Designing a minibinder against a DUF4364 family protein

The surface our binder covers is a patch of helices and adjoining loops, with hydrophobic side chains bordered by charged and polar ones. It belongs to a DUF4364 family protein from the Terrabacteria group, of which our sequence may be one domain.

Target sequence: MINKSLIGSSFETSLRVMLILDELSNFILDEQQLSCIDFIAIYGANFHILDNNLHGNSHLSYSEFSAKSQLVSNSIKLLVIKKYVELIIDDKGYVYKLSENGKQITSKFSNDYSNLYRIALREVLSTFPTLNSYQMKNFIYSTTIQSLED

Starting binder, 69 residues: MLTEEEVEDLVNRLYSRFYGPPDEAIAASLKKYMLKLTADEAFDILMEAVAGFSPEELLERIKEQVARK

Predicted complex (target, then binder):
Amino acid sequence: MINKSLIGSSFETSLRVMLILDELSNFILDEQQLSCIDFIAIYGANFHILDNNLHGNSHLSYSEFSAKSQLVSNSIKLLVIKKYVELIIDDKGYVYKLSENGKQITSKFSNDYSNLYRIALREVLSTFPTLNSYQMKNFIYSTTIQSLED
Amino acid sequence: MLTEEEVEDLVNRLYSRFYGPPDEAIAASLKKYMLKLTADEAFDILMEAVAGFSPEELLERIKEQVARK
């Protein structure tokens, strides 16, 4: 597996991707949408949609968004290989949904972390009702100071 | 097989995200038995664990996997 030294981060990110696809199953989501949704949700306090960040206090930067996006990309590939997620090719390009197995296991996630993350996802959806990736990327940029947060 | 660094990271994440404060004896046993798993085995077992296993149930599930190898 690529980058085995990061298996814990890949596992956590894979869990969150599955939670996104389950909670927002009414949408057809591509990788860019998944990356933006995850970033806004885990740092929801920095984006003023939650009281506390899911992963504790952290400095937001464009480099952090880039790193998290790479983890999401790698997690999507792993989830497709392990058949928790299905790749679909449509007019948007590559989009993703939970497989039947992925949906069954994700529906059983009932721990505090998963519950808090689902709450964060609902706030992201409330903020971006169409989950438009251009709008979400602009929101991320306006909340972070690119290059100046180095 | 998983390295000691990978196992330490995974167990710390399990407790910080899902299980709360660790029982040191159970956490040590998890680390011991996870070293006998491949990354692919650990991924699938940990997905099951997040779906509803206590730390003790996770430990028993890992022991079962190791015994079948």
């Amino acid at each position: 597996m690529i980058n085995k030294s990061l298996i814990g981060s890949s596992f956590e990110t894979s869990l969150r991707v599955m939670l996104i696809l389950d909670e927002l199953s009414n949408f057809i989501l591509d990788e860019q949408q998944l990356s933006c949704i995850d970033f806004i949700a885990i740092y929801g306090a920095n984006f003023h949609i939650l009281d506390n960040n899911l992963h504790g206090n952290s400095h937001l930067s464009y480099s952090e968004f880039s790193a998290k996006s790479q983890l999401v990309s790698n997690s999507i590939k792993l989830l497709v290989i392990k058949k928790y997620v299905e790749l679909i090719i449509d007019d948007k390009g590559y989009v993703y949904k939970l497989s039947e197995n992925g949906k069954q296991i994700t529906s059983k996630f009932s721990n505090d972390y998963s519950n808090l993350y689902r709450i964060a996802l609902r706030e992201v959806l409330s903020t971006f009702p169409t989950l438009n990736s251009y709008q979400m990327k602009n929101f991320i940029y306006s909340t972070t100071i690119q290059s100046l947060e180095d | 097989m998983l390295t000691e660094e990978e196992v330490e990271d995974l167990v710390n994440r399990l407790y910080s995200r899902f299980y709360g404060p660790p029982d040191e004896a159970i956490a040590a046993s998890l680390k011991k038995y996870m070293l006998k798993l491949t990354a692919d085995e650990a991924f699938d077992i940990l997905m099951e664990a997040v779906a509803g296993f206590s730390p003790e149930e996770l430990l028993e599930r890992i022991k079962e996997q190791v015994a079948r190898k």

All structures and effects on binding here are computed, not measured. The binder meets the target with its first and third helices. Each mutant carries two binder mutations and is compared with the parent, meaning the best design so far.

We begin with A39R and L46V. My read of the prediction is a probable loss in affinity. In the binder's third helix, Arg39 makes fuller contact with the target's Ile7 than alanine does, and Val46 still meets the target's Phe11. The shorter valine may cover that ring less well than leucine, though either mutation could be responsible.

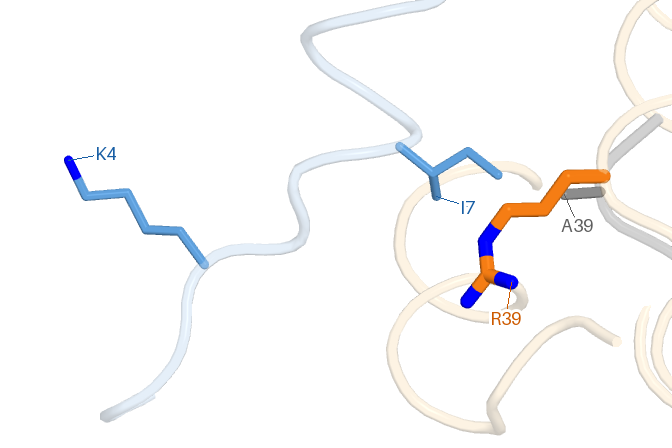
A39R near the target's Lys4 and Ile7, with the old side chain gray, the new one orange and target residues blue, as in all the close-ups. Throughout, dashed lines are the polar contacts of just the one model drawn; the discussion ignores those that don't recur across predictions.

R17E with D40E is predicted to make a much looser binder than the parent. Arg17, in the first helix, forms a salt bridge with the target's Glu12 and lies against its His55 and Tyr113. Glu17 trades these for a hydrogen bond to the target's Asn111 and puts two negative charges close together. Since Glu40 keeps the salt bridge to the target's Lys82, the charge reversal is the likelier cause.

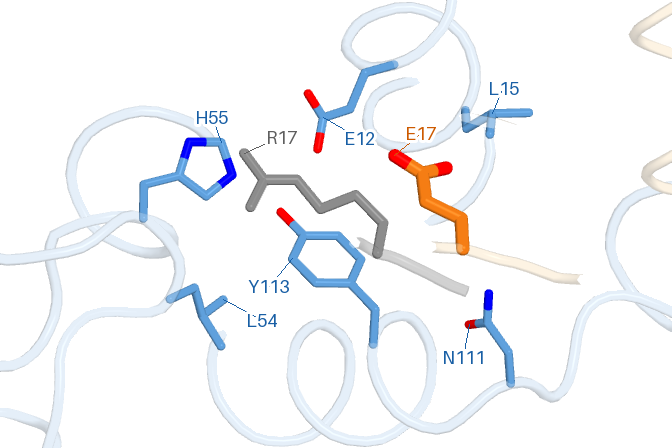
R17E among the target's Glu12, His55, Asn111 and Tyr113.

For E6R with R17Q, our calculations indicate that complex formation is strongly disfavored. Arg6 gives up the target's Ile7 and only grazes its Leu6. Gln17 keeps the target's Tyr113 but loses His55 and the bridge to Glu12. Glutamine brings no repulsion, so losing arginine's interactions may be costly in itself.

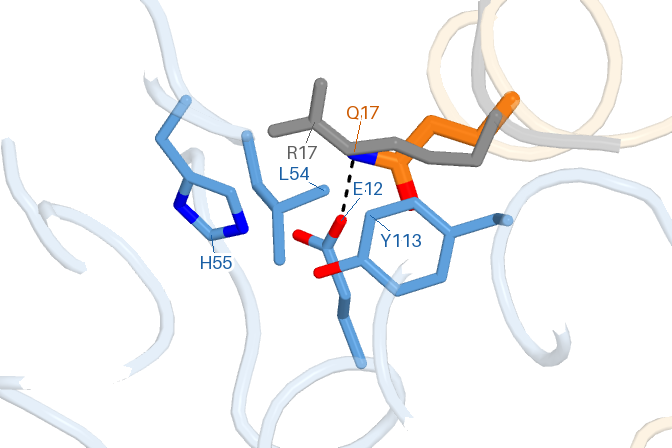
R17Q near the target's Glu12, His55 and Tyr113.

Next come V50A and R68S, which I read as a predicted gain in affinity. Val50 touches the target's Phe11, Leu15 and Phe109. Ala50 keeps only Phe109 but adds backbone hydrogen bonds with the target's Ser110 and Asn111, perhaps because a small side chain lets the third helix approach that loop. Binder position 68 has no lasting target contact either way, so V50A is the more plausible source. This mutant becomes the parent.

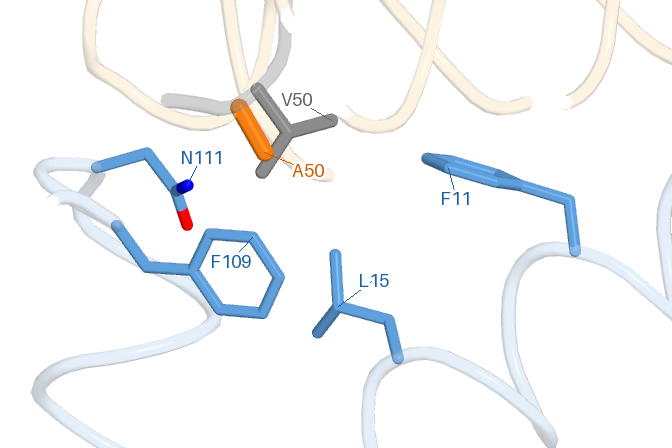
V50A beside the target's Phe11, Leu15, Phe109 and Asn111.

L10N with F43Y is expected to loosen binding greatly. Asn10 exchanges leucine's packing against the target's Ile7 and Gly8 for a hydrogen bond to the Gly8 backbone. Tyr43 hydrogen-bonds to the target's Ser14 but loses its Tyr84, as does the binder's Asp44. Both mutations add polarity at nonpolar contacts, and the new bonds may not repay the cost of shedding water.

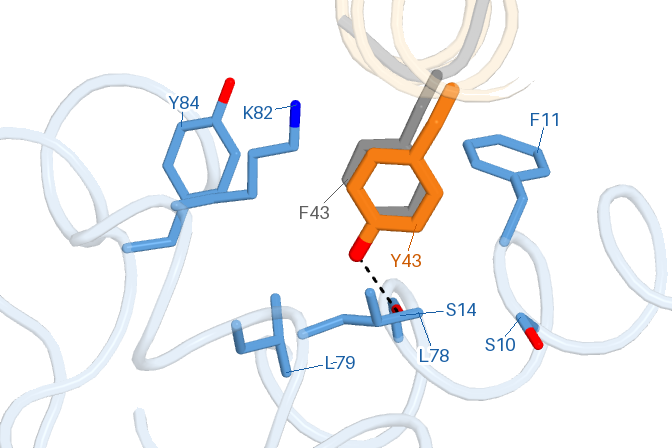
F43Y among the target's Phe11, Ser14, Leu78, Lys82 and Tyr84.

The calculations indicate that D44V with A51N disfavors the complex. Asp44 makes a salt bridge to the target's Lys82 and a hydrogen bond to its Tyr84, and valine can make neither. Asn51 touches the target's Lys108 just as alanine does, so the missing polar bonds offer the simpler explanation.

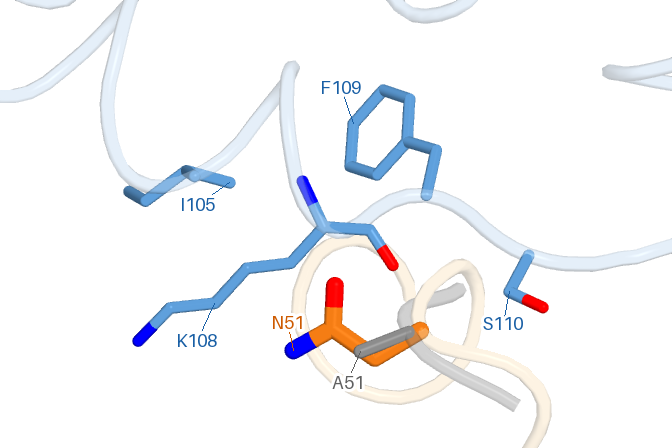
A51N near the target's Ile105, Lys108, Phe109 and Ser110.

With E6K and F18L, the prediction points to a probable loss in affinity. Phe18, in the first helix, spans the target's Phe11, Leu15, Asn111 and Tyr113, while Leu18 reaches only Asn111. Lys6 keeps the target's Ile7 but loses Ser5. A broad ring seems to fill the space at position 18 better, although the two effects are not separated.

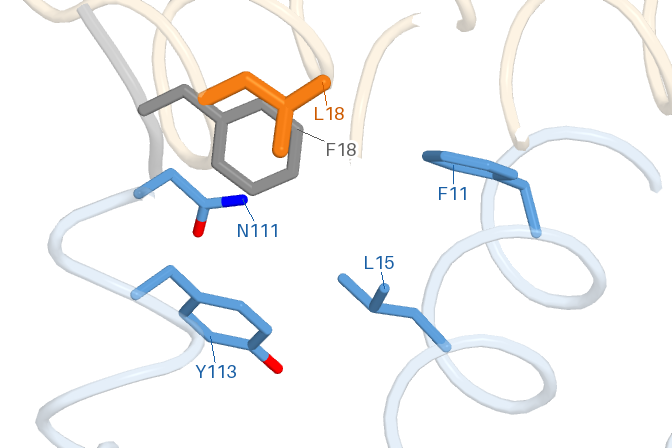
F18L with the target's Phe11, Leu15, Asn111 and Tyr113.

M47W with A50I likely makes a far looser binder, according to the modelling. Trp47 reaches the target's Leu79 and Tyr84 but loses methionine's contacts with Phe11 and Phe109. Ile50 restores valine's contacts and forfeits the backbone bonds to the target's Ser110 and Asn111. The added bulk may hold the third helix away from that loop.

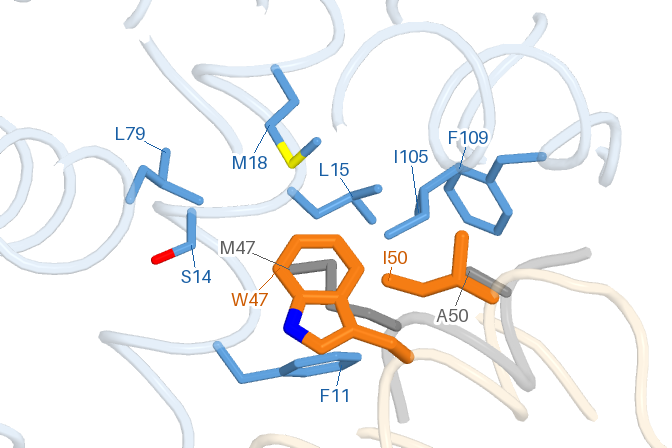
M47W and A50I among the target's Phe11, Leu15, Met18, Leu79 and Phe109.

E6D with R13Y is calculated to work strongly against complex formation. The shorter Asp6 leaves the target's Ser5 and Ile7, just brushing Lys4. In the first helix, Arg13 lies along the target's Gly8 and Ser9 and forms a salt bridge with Glu12. Tyr13 shifts toward the target's Phe11 and hydrogen-bonds to Glu12 instead. Both mutations weaken contact with the target's N-terminal stretch, which may explain the result.

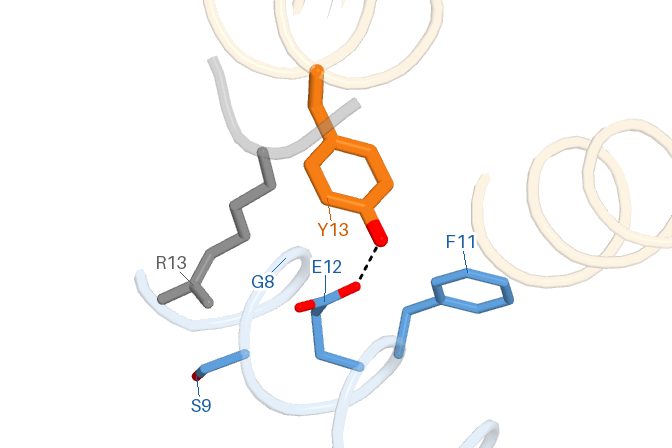
R13Y near the target's Gly8, Ser9, Phe11 and Glu12.

My read on R13H with L14I is a predicted gain in affinity. His13 also replaces the salt bridge with a hydrogen bond to the target's Glu12, but it stays against Gly8. The binder's Glu5 now meets the target's Lys4, and its Asp9 touches Ile7 and bonds to the Gly8 backbone. Binder position 14 makes no stable target contact before or after, but could affect how the helix sits, so neither mutation gets sole credit. Both are carried into the new parent.

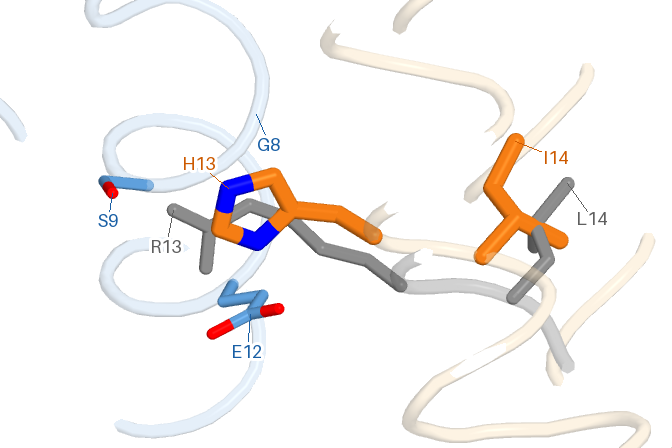
R13H and L14I near the target's Gly8, Ser9 and Glu12.

N12R with L46A is predicted to bind much more loosely than this parent. Binder position 12 stays off the interface. Ala46 still touches the target's Phe11, but with far less surface than leucine, and the neighboring binder Met47 loses the target's Ser14 and Leu15. The truncation may leave this hydrophobic cluster underfilled.

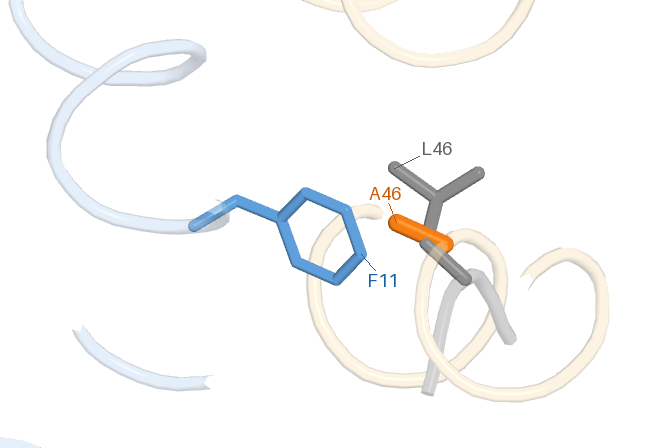
L46A beside the target's Phe11.

Our calculations find T3S with A25E about neutral toward complex formation. Position 3 lies in the binder's opening loop and position 25 in its second helix, and neither engages the target before or after. The parent is retained.

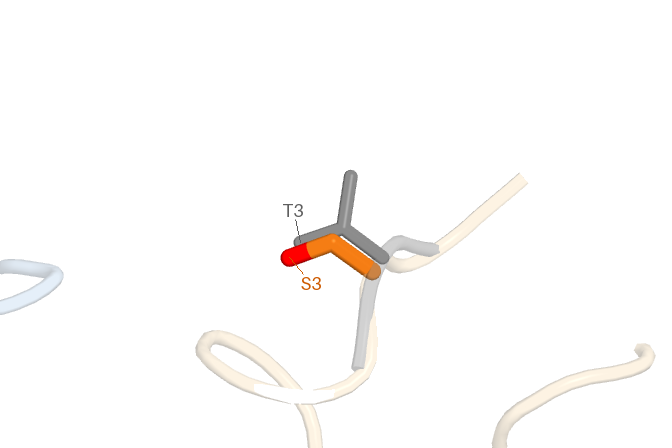
T3S, with no target residue close enough to be drawn.

For L46R with A50M, I read the prediction as a large loss in affinity. Arg46 still meets the target's Phe11 but brings a charge into hydrophobic surroundings. Met50, like isoleucine, touches the target's Phe11, Leu15 and Phe109 while losing the backbone bonds to the loop. The binder's Asp9 and Leu10 also lose their hold on the target's Ile7.

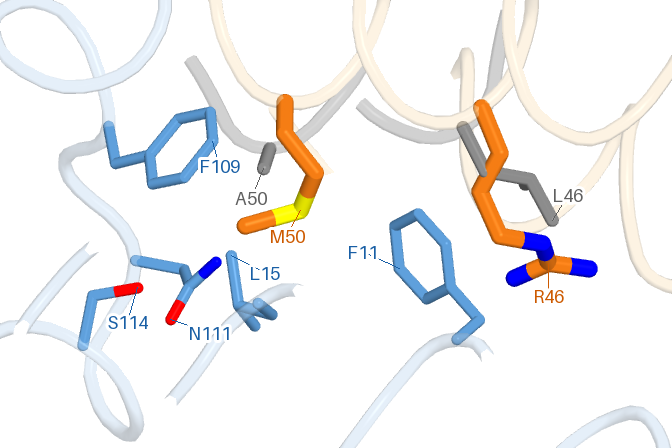
A50M and L46R near the target's Phe11, Leu15, Phe109 and Asn111.

T3S with L46A is expected to give a much looser binder. Ala46 keeps Phe11 on the target, but the binder's Met47 again loses the target's Leu15, and its Ala50 loses the bond to Ser110. Because T3S makes no target contact and appears in a neutral mutant, this pairing points to L46A as the cause.

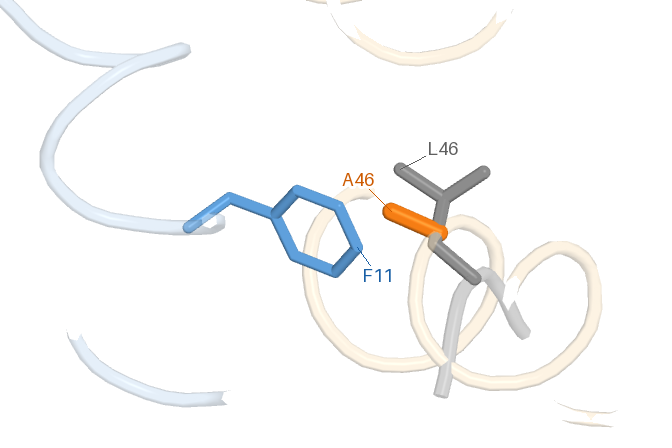
L46A, from the mutant with T3S, against the target's Phe11.

The calculations indicate that L46F with M47Q leaves complex formation about unchanged. Phe46 covers the target's Phe11 and extends to Glu12. Gln47 keeps methionine's contacts with the target's Leu15, Met18 and Phe109, loses Ser14, and hydrogen-bonds to the Phe11 backbone. Both may be tolerated, or one may offset the other. We keep the parent.

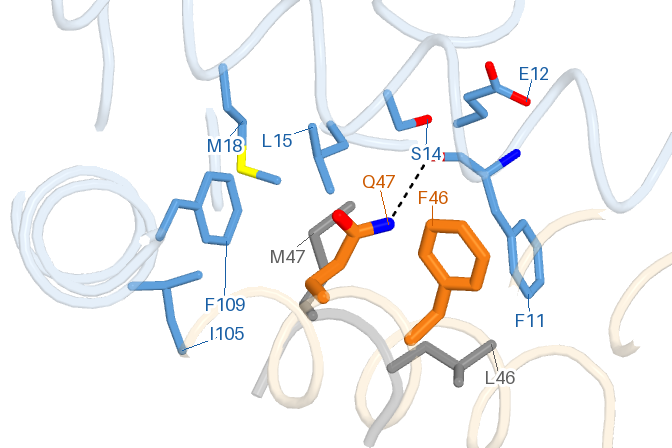
M47Q and L46F among the target's Phe11, Glu12, Leu15, Met18 and Phe109.

L2A with F18N reads as a large predicted loss in affinity. The mutant cannot be placed reliably on the target, so its contacts are unknown. In the parent, Leu2 only skims the target's Ile7, whereas Phe18 rests against Phe11, Leu15 and Asn111. Replacing that ring with a small polar group is the likelier cause.

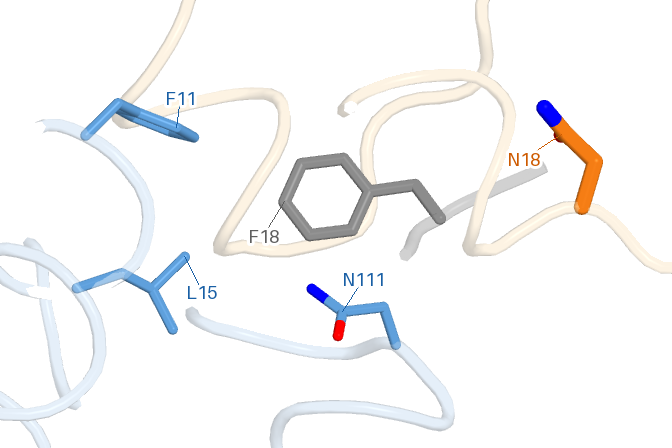
F18N, laid onto the parent's pose, near the target's Phe11, Leu15 and Asn111.

H13S with A51W is predicted to loosen binding considerably. Ser13 keeps histidine's contacts and adds a hydrogen bond to the target's Gly8 backbone, while Trp51 adds the target's Phe109 to alanine's Lys108. These contacts do not explain the drop. Tryptophan's bulk may shift the third helix, since the binder's Phe43 and Met47 lose the target's Leu79 and Ser14, respectively.

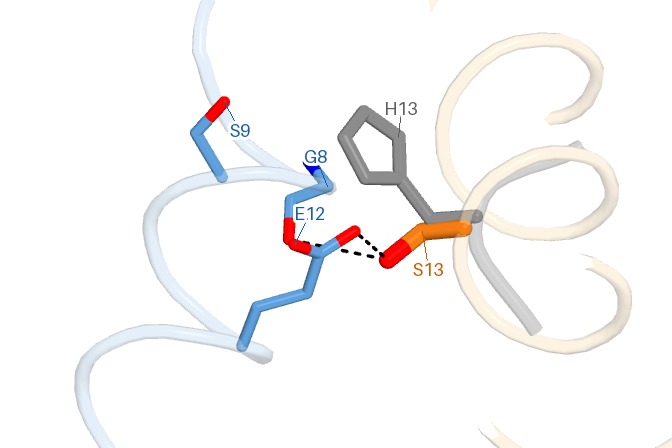
H13S beside the target's Gly8, Ser9 and Glu12.

By our calculations, E6P with F43G strongly disfavors the complex, and no trustworthy bound arrangement emerges. In the parent, Glu6 touches the target's Ile7, and Phe43 sits among its Phe11, Ser14, Leu78, Leu79, Lys82 and Tyr84. Glycine removes that ring entirely, and both proline and glycine can destabilize a helix, so folding may suffer too.

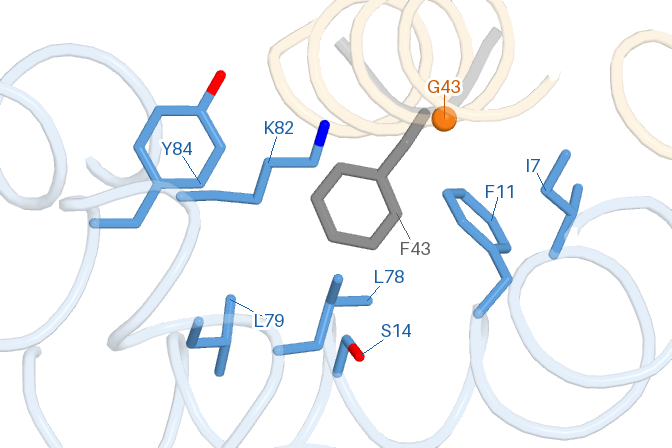
F43G at the site lined by the target's Phe11, Ser14, Leu78, Leu79, Lys82 and Tyr84.

The best design overall carries R13H, L14I, V50A and R68S. It is predicted to bind far better than the starting design, with a confidently modelled interface.

Final binder: MLTEEEVEDLVNHIYSRFYGPPDEAIAASLKKYMLKLTADEAFDILMEAAAGFSPEELLERIKEQVASK

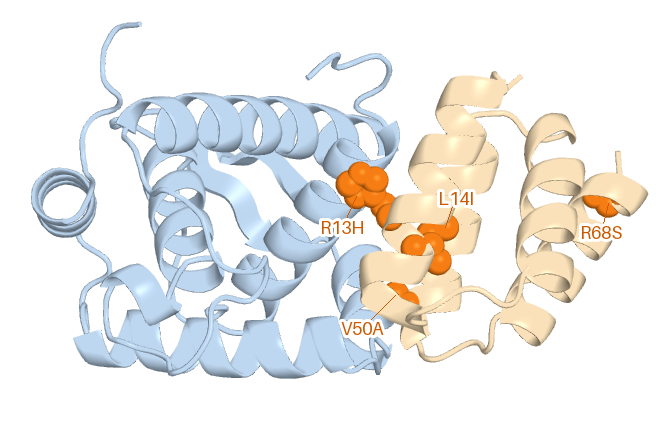
The whole final complex, with the target pale blue, the binder pale orange and side chains that differ from the start as orange spheres.

What does this target want? With the caution that mutations come in pairs, the predictions favor a well-filled hydrophobic cluster around the target's Phe11 and Leu15. The binder supplies phenylalanine at 18 and 43, leucine at 46 and methionine at 47, with Phe46 and Gln47 tolerated together. They favor alanine at binder positions 50 and 51, where a close approach seems to allow backbone bonds to the target's Ser110 and Asn111.

Around that cluster, the predictions favor the binder's Arg17 and His13 facing the target's Glu12, acidic residues at 40 and 44 facing its Lys82, and Glu6 and Leu10 against its Ile7. They argue against removing or reversing the charge at binder position 17, removing the acid at 44, shrinking 18, 43 or 46, adding polarity at 10 and 43 together, and placing bulky side chains at 50 or 51.